A phenylalanine in a loop near the end of the chain is the most distinctive residue of this site on a DUF2007 domain-containing protein from Nitrososphaerota. Facing it is an 84-residue minibinder with three helices.

Target sequence: MEANQRVYHVTSGAQDLERILLSDDTASRANIVLKDAKLLLGREGYYIRIVGTEEQLRRVDELLREKARLVVGEELGQVIAKMREEDERALSGFGGIFTE

Starting binder: SPEEEEKEYLLLRNIHHIKNIAKYAEEAVEKEKGKVDEKRYKKVLEALEEAVDYMEKLVRKAPEKFNDKKLFKIAVAFIKKKLL

A model of the two together, with the target as the first chain:
């Protein structure tokens, strides 16, 4: 399905939030990626990208409610674009496997 | 104990990293489907499965020794070696 991605921002306690997500039966089934916001966009804290089913995203939202800020608008586009650049570098690491 | 709890967290985290790496690799493989020899395509998929198993064994033995960057490098090297 289409809109199966959300990004959160947290200024402190990112590892505690990660523990919560990874410990939950439903949320842990989603793709969860933490990125240092300073390295990504020069901001404090961490971005947490979640890719999954609607059920998994609802559960993540419940667990992160009041603990992390849902990223929207222009900021969301910037974060996704930067994370896409990193994904493309990772994919290029595998790219040569097929031609050789 | 706090040490055991930390190791369990690192294990969960590294297992999740392996899942993420597998997803990236599967995405890369899917982009090449139909563009490469079918035998080569299938060999790559087999190598990926073996790489995942290998990484899981490594992290279960010593979860504190790994992170996403190390595991990603291990996966790429393993797959390339298997395809030589």
């Amino acid at each position: 399905m289409e809109a199966n991605q959300r990004v959160y921002h947290v200024t402190s306690g990112a590892q505690d939030l990660e523990r919560i997500l990874l410990s939950d039966d439903t949320a842990s089934r989603a793709n969860i990626v933490l990125k240092d916001a300073k390295l990504l966009l020069g901001r404090e804290g961490y971005y947490i990208r979640i890719v999954g089913t609607e059920e998994q995203l609802r559960r993540v939202d419940e667990l992160l409610r009041e603990k992390a800020r849902l990223v929207v608008g222009e900021e969301l586009g910037q974060v996704i674009a930067k994370m896409r650049e990193e994904d493309e570098r990772a994919l290029s690491g595998f790219g040569g496997i097929f031609t050789e | 104990s706090p040490e055991e709890e930390e190791k369990e967290y690192l294990l969960l985290r590294n297992i999740h990293h392996i899942k993420n790496i597998a997803k990236y690799a599967e995405e890369a493989v899917e982009k090449e489907k139909g563009k490469v020899d079918e035998k080569r395509y299938k060999k790559v998929l087999e190598a990926l499965e073996e790489a995942v198993d290998y990484m899981e064994k490594l992290v279960r033995k010593a979860p504190e020794k790994f992170n996403d960057k190390k595991l990603f490098k291990i996966a790429v090297a393993f797959i390339k070696k298997k395809l030589l």

All structures and binding effects here are computed, not measured. Each design makes substitutions in the template, meaning the best binder so far.

## Design 1

Binder V29, in helix 1, rests against target F98. After V29I, is binding predicted to be more or less avid?

Result: Apparently neither. I29 still meets target F98, so the extra methyl group seems to add little.

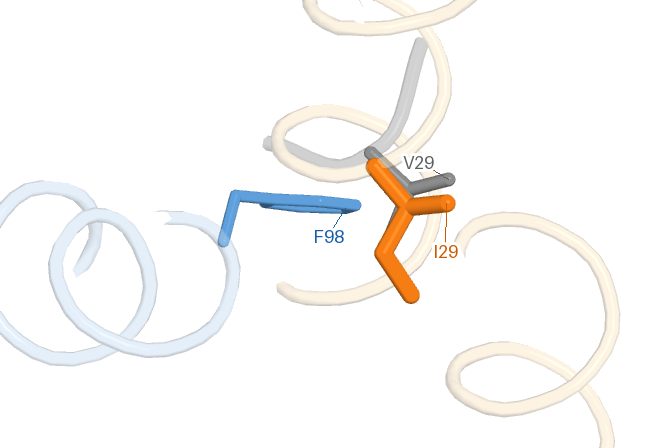
V29I beside target F98, with the old side chain gray, the new one orange and the target blue. These views use one predicted model apiece and draw its polar contacts as dashes; only those that persist from model to model count as bonds in the text.

## Design 2

Binder loop residue V36 touches target F98, and V44 in helix 2 touches target I97 and F98. How does V36E+V44I affect binding strength?

Result: Predicted strength falls sharply, and no reliable pose emerges. Charge or crowding near target F98 could be responsible, but neither substitution is isolated.

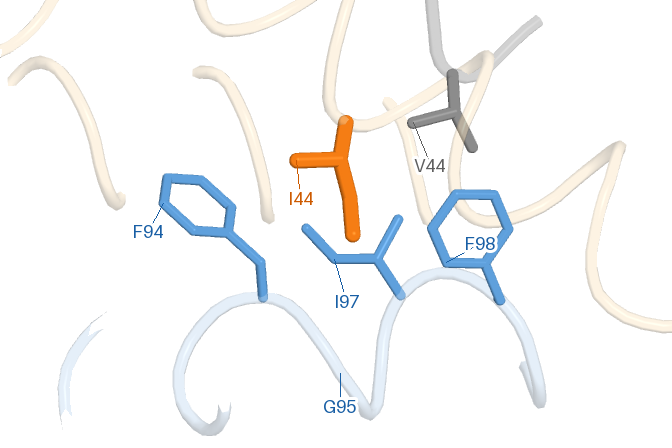
V44I overlaid on the template's pose, near target F94, I97 and F98.

## Design 3

Binder R13 (helix 1) lies against target E18 and L22. Binder R40 (helix 2) hydrogen-bonds to the target's I97 backbone and touches its E100. Can R13E+R40L out-bind the template?

Result: No, it is predicted to fall far short, with no dependable pose. Removing two positive charges near target glutamates, and adding a negative one, may explain why.

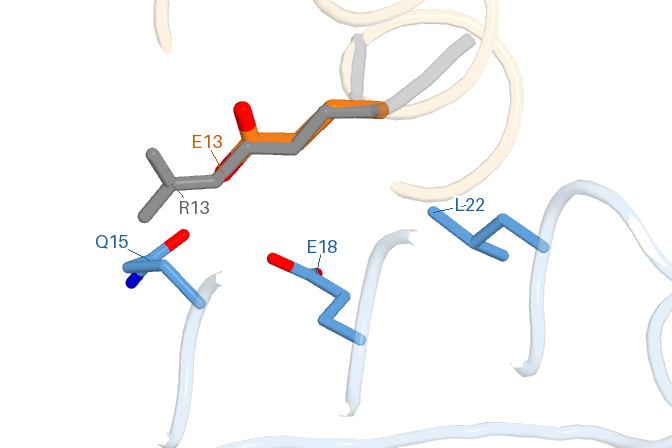
R13E with target Q15, E18 and L22.

## Design 4

Binder Y41, in helix 2, only grazes target F98. Does Y41M bind more or less avidly?

Result: Less avidly, the prediction suggests, and the pose is uncertain. So marginal a contact does not explain the loss.

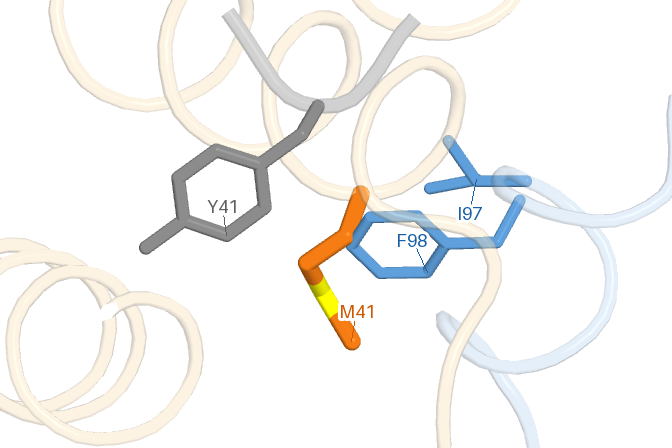
Y41M overlaid on the template's pose, near target I97 and F98.

## Design 5

Binder H16, in helix 1, touches target L22 and I32 and hydrogen-bonds to the target backbone at A30 and I32. What is the impact of H16N on binding strength?

Result: Predicted strength increases greatly, and this becomes the template. N16 keeps the contact with target L22 and the bond to the I32 backbone. Binder Y24 gains target A90, while binder K19 and V44 lose target R29 and I97, respectively. A compact amide may fit the strand's edge better than a ring.

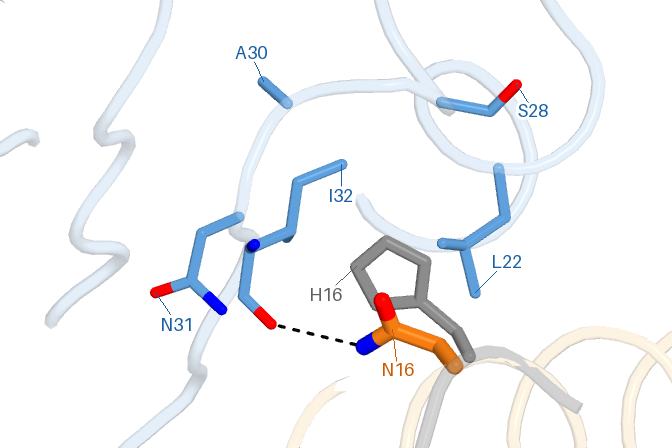
H16N with target L22, A30, N31 and I32.

## Design 6

In helix 1, binder N20 hydrogen-bonds to target N31 and the I32 backbone, while binder I21 brushes target F94. Can N20R+I21L out-bind the template?

Result: No, modelled binding is far weaker. R20 lies against target N31 and V33 without either hydrogen bond, and L21 still only brushes target F94. The lost bonds are a plausible cause, though neither substitution is tested alone.

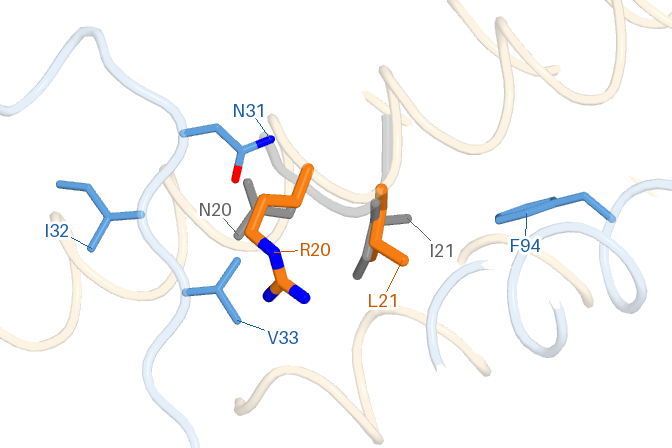
N20R+I21L with target N31, I32, V33 and F94.

## Design 7

In the template's helix 1, L12 touches target L22, and E32 has no steady partner. After L12R+E32Q, is binding more or less avid?

Result: Much less avid, by prediction. R12 adds a backbone hydrogen bond at target L22, and Q32 reaches target F98. However, binder Y9 loses its packing against target E18, and binder Y24 against target A90 and L91, which may outweigh those gains.

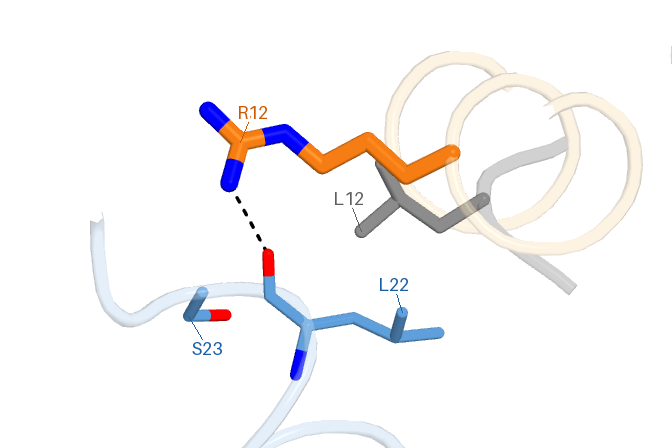
L12R with target L22 and S23.

## Design 8

Binder E27 (helix 1) skims target L91, and V76 (helix 3) sits against target F94 and I97. What does E27I+V76F do to binding strength?

Result: Computed strength is essentially unaffected, so the template stands. I27 settles against target L91 and F76 adds target G93, but binder K80 loses target I97. The extra hydrophobic bulk seems to bring no net benefit.

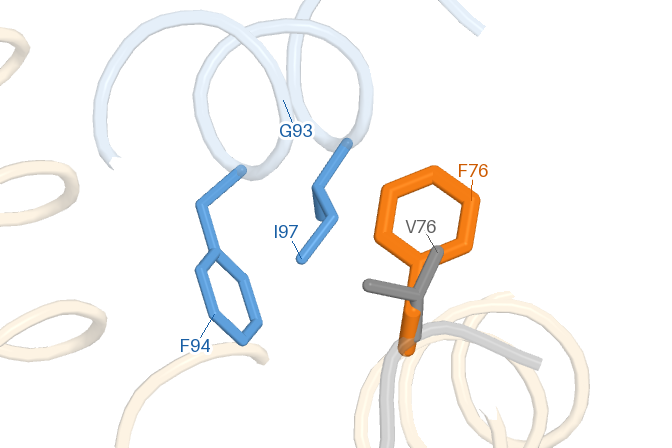
V76F with target G93, F94 and I97.

## Design 9

Binder E27 skims target L91, while K31, a turn further along, touches that leucine and forms a salt bridge with target E88. Can E27L+K31I out-bind the template?

Result: No, a tie is predicted. L27 presses against target L91, whereas I31 hardly reaches it and forfeits the salt bridge. Gain and loss may cancel.

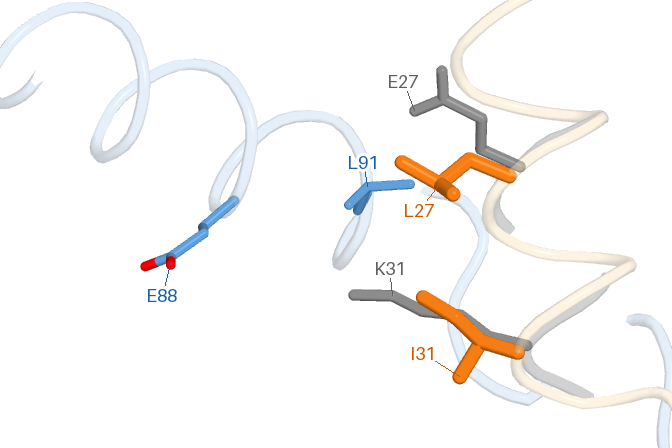
E27L+K31I with target E88 and L91.

## Design 10

In the template, loop residue V36 makes only light contact with target F98. Does V36A bind more or less avidly?

Result: Far less avidly, according to the computation, which finds no trustworthy pose. The light contact cannot account for this; valine may help shape the binder's loop.

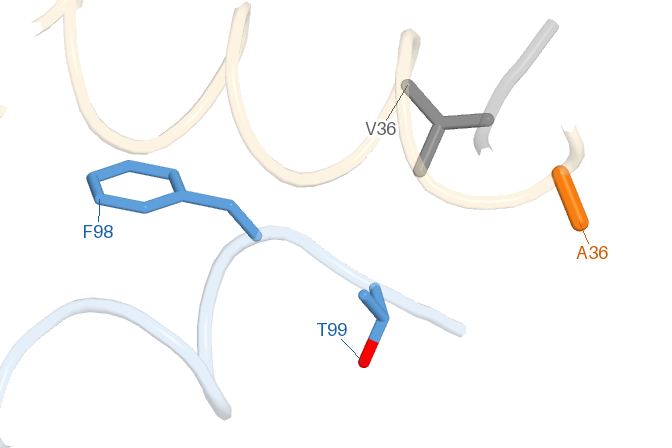
V36A overlaid on the template's pose, near target F98 and T99.

## Design 11

Binder Y9 (helix 1) lies across target E18 and R19, hydrogen-bonding to the former. Binder V76 touches target F94 and I97. How does Y9Q+V76F change binding strength?

Result: Predicted strength decreases. Q9 bonds to target R19 but gives up E18, and F76 repeats its contacts from Design 8. Since that design ties, suspicion falls on losing the tyrosine, though Y9Q is not isolated.

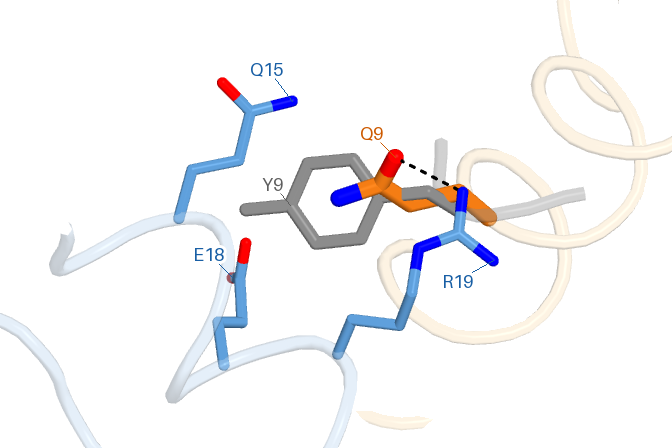
Y9Q with target Q15, E18 and R19.

## Design 12

Binder V76 rests on target F94 and I97. Can V76I out-bind the template?

Result: No, it is expected to tie. I76 keeps target F94 and trades I97 for G93, suggesting that this position accepts different hydrophobic shapes.

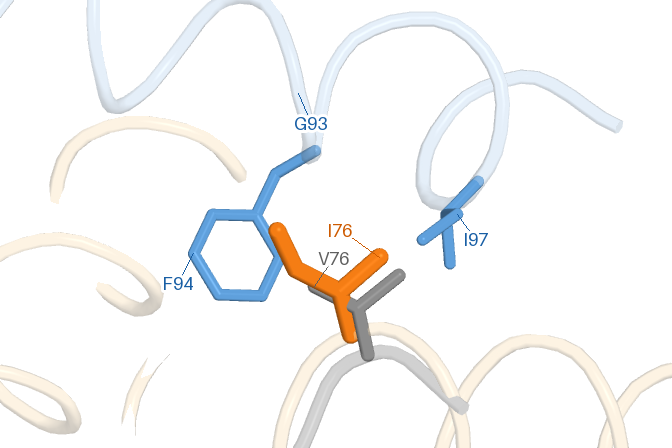
V76I with target G93, F94 and I97.

## Design 13

In helix 1, binder A25 sits against target F94, and K31 engages target E88 and L91. After A25D+K31G, is binding more or less avid?

Result: Far less avid in the prediction, with no convincing pose. Aspartate would put a charge against an aromatic ring, while glycine removes a salt bridge and may loosen the helix. Either could contribute.

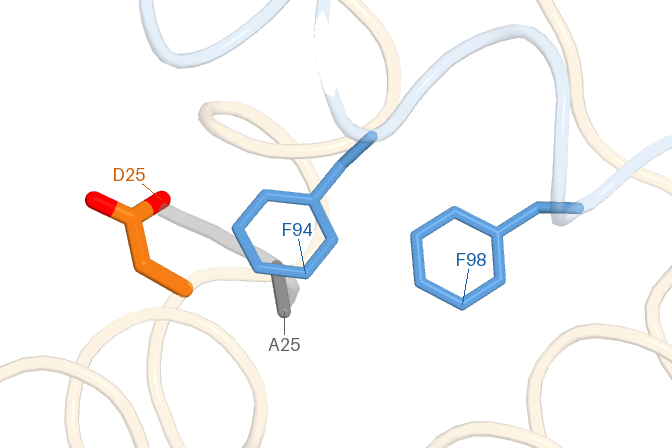
A25D overlaid on the template's pose, near target F94 and F98.

## Design 14

Binder Y24 (helix 1) hydrogen-bonds to target D87 and also touches target A90, L91 and F94. Binder V44 touches target F98. What is the impact of Y24L+V44N on binding strength?

Result: Predicted strength increases, and both substitutions join the template. L24 contacts target D87 and L91, while N44 stays against target F98 and hydrogen-bonds to its backbone. Binder K35 gains target T99, and binder L83 gains target F98. The amide may anchor the target's loop, and leucine may suit its helix, but the credit cannot be divided.

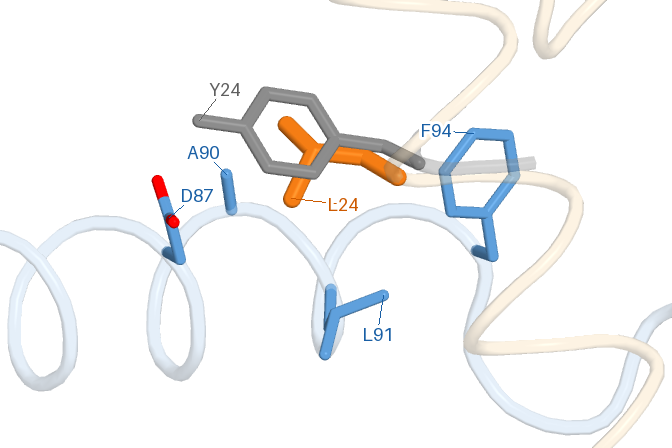
Y24L with target D87, A90, L91 and F94.

## Design 15

Binder loop residue D37 has no lasting target contact. Can D37S out-bind the template?

Result: No, predicted binding is about equal, and the template stays. S37 likewise finds no partner. Binder R40 gains a bond to the target's T99 backbone while binder K35 loses that residue, perhaps an even trade.

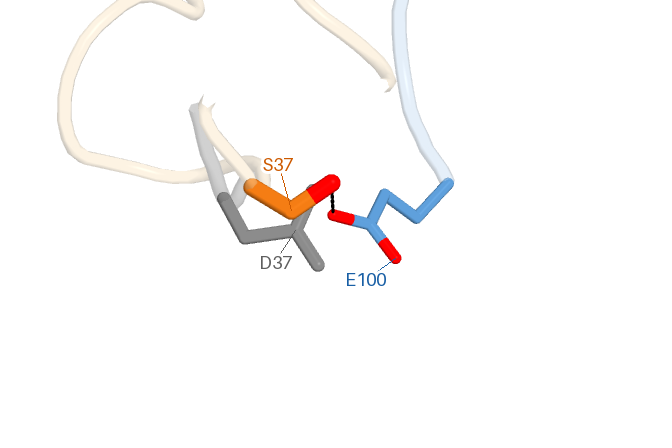
D37S with target E100.

## Design 16

Binder D37 still lacks a partner, and I79 in helix 3 touches target I97 and F98. Does D37S+I79L bind more or less avidly?

Result: More avidly, by prediction, and both substitutions are kept. L79 spans target F94, I97 and F98, while S37 just grazes target E100. Because D37S alone ties, the gain likely comes from leucine's fit in this hydrophobic cluster, possibly with help from the serine.

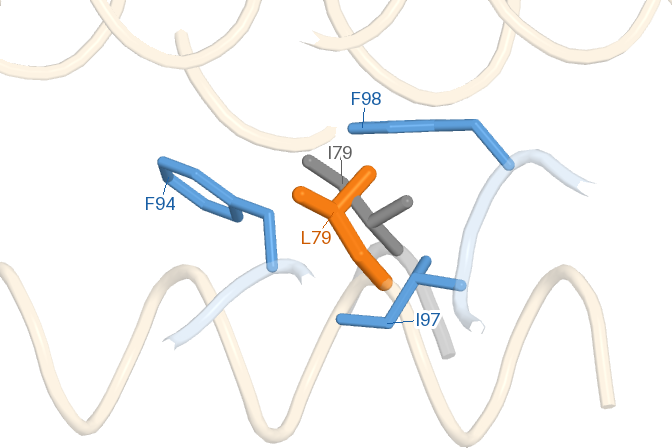
I79L with target F94, I97 and F98.

## What this target wants

The best binder overall is Design 16, which carries H16N+Y24L+D37S+V44N+I79L. It is predicted to bind far better than the start, with a confidently modelled interface.

Final binder: SPEEEEKEYLLLRNINHIKNIAKLAEEAVEKEKGKVSEKRYKKNLEALEEAVDYMEKLVRKAPEKFNDKKLFKIAVAFLKKKLL

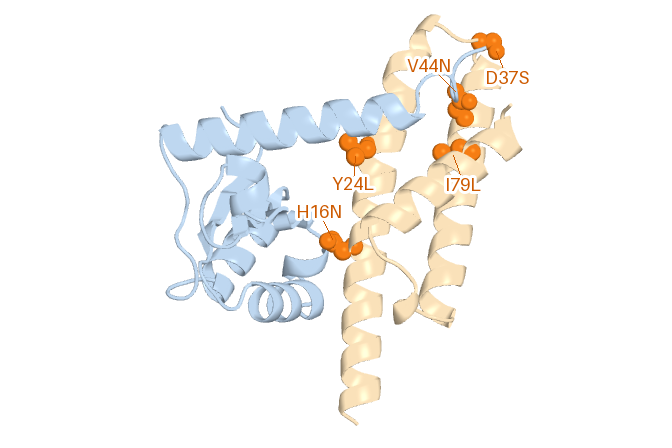
The final complex, with the target pale blue, the binder pale orange and the side chains that differ from the start as orange spheres.

The predictions favor hydrophobic side chains around target F94, I97 and F98, supplied by binder A25, A28, V29, F72, V76, L79 and L83. They also favor short amides that meet the target's backbone: binder N16 and N20 at target I32, and binder N44 (introduced with L24) at target F98. Binder Y9 and R13 near target E18, L12 on target L22, and V36 and R40 beside the target's terminal loop appear worth keeping, although only V36 is tested alone.

Extra hydrophobic character at binder positions 27, 29 and 76 brings no predicted gain in these designs. The predictions disfavor shrinking binder V36, replacing Y41 with methionine, and the combinations that put arginine at binder position 12 or 20, or an acid at 13, 25 or 36.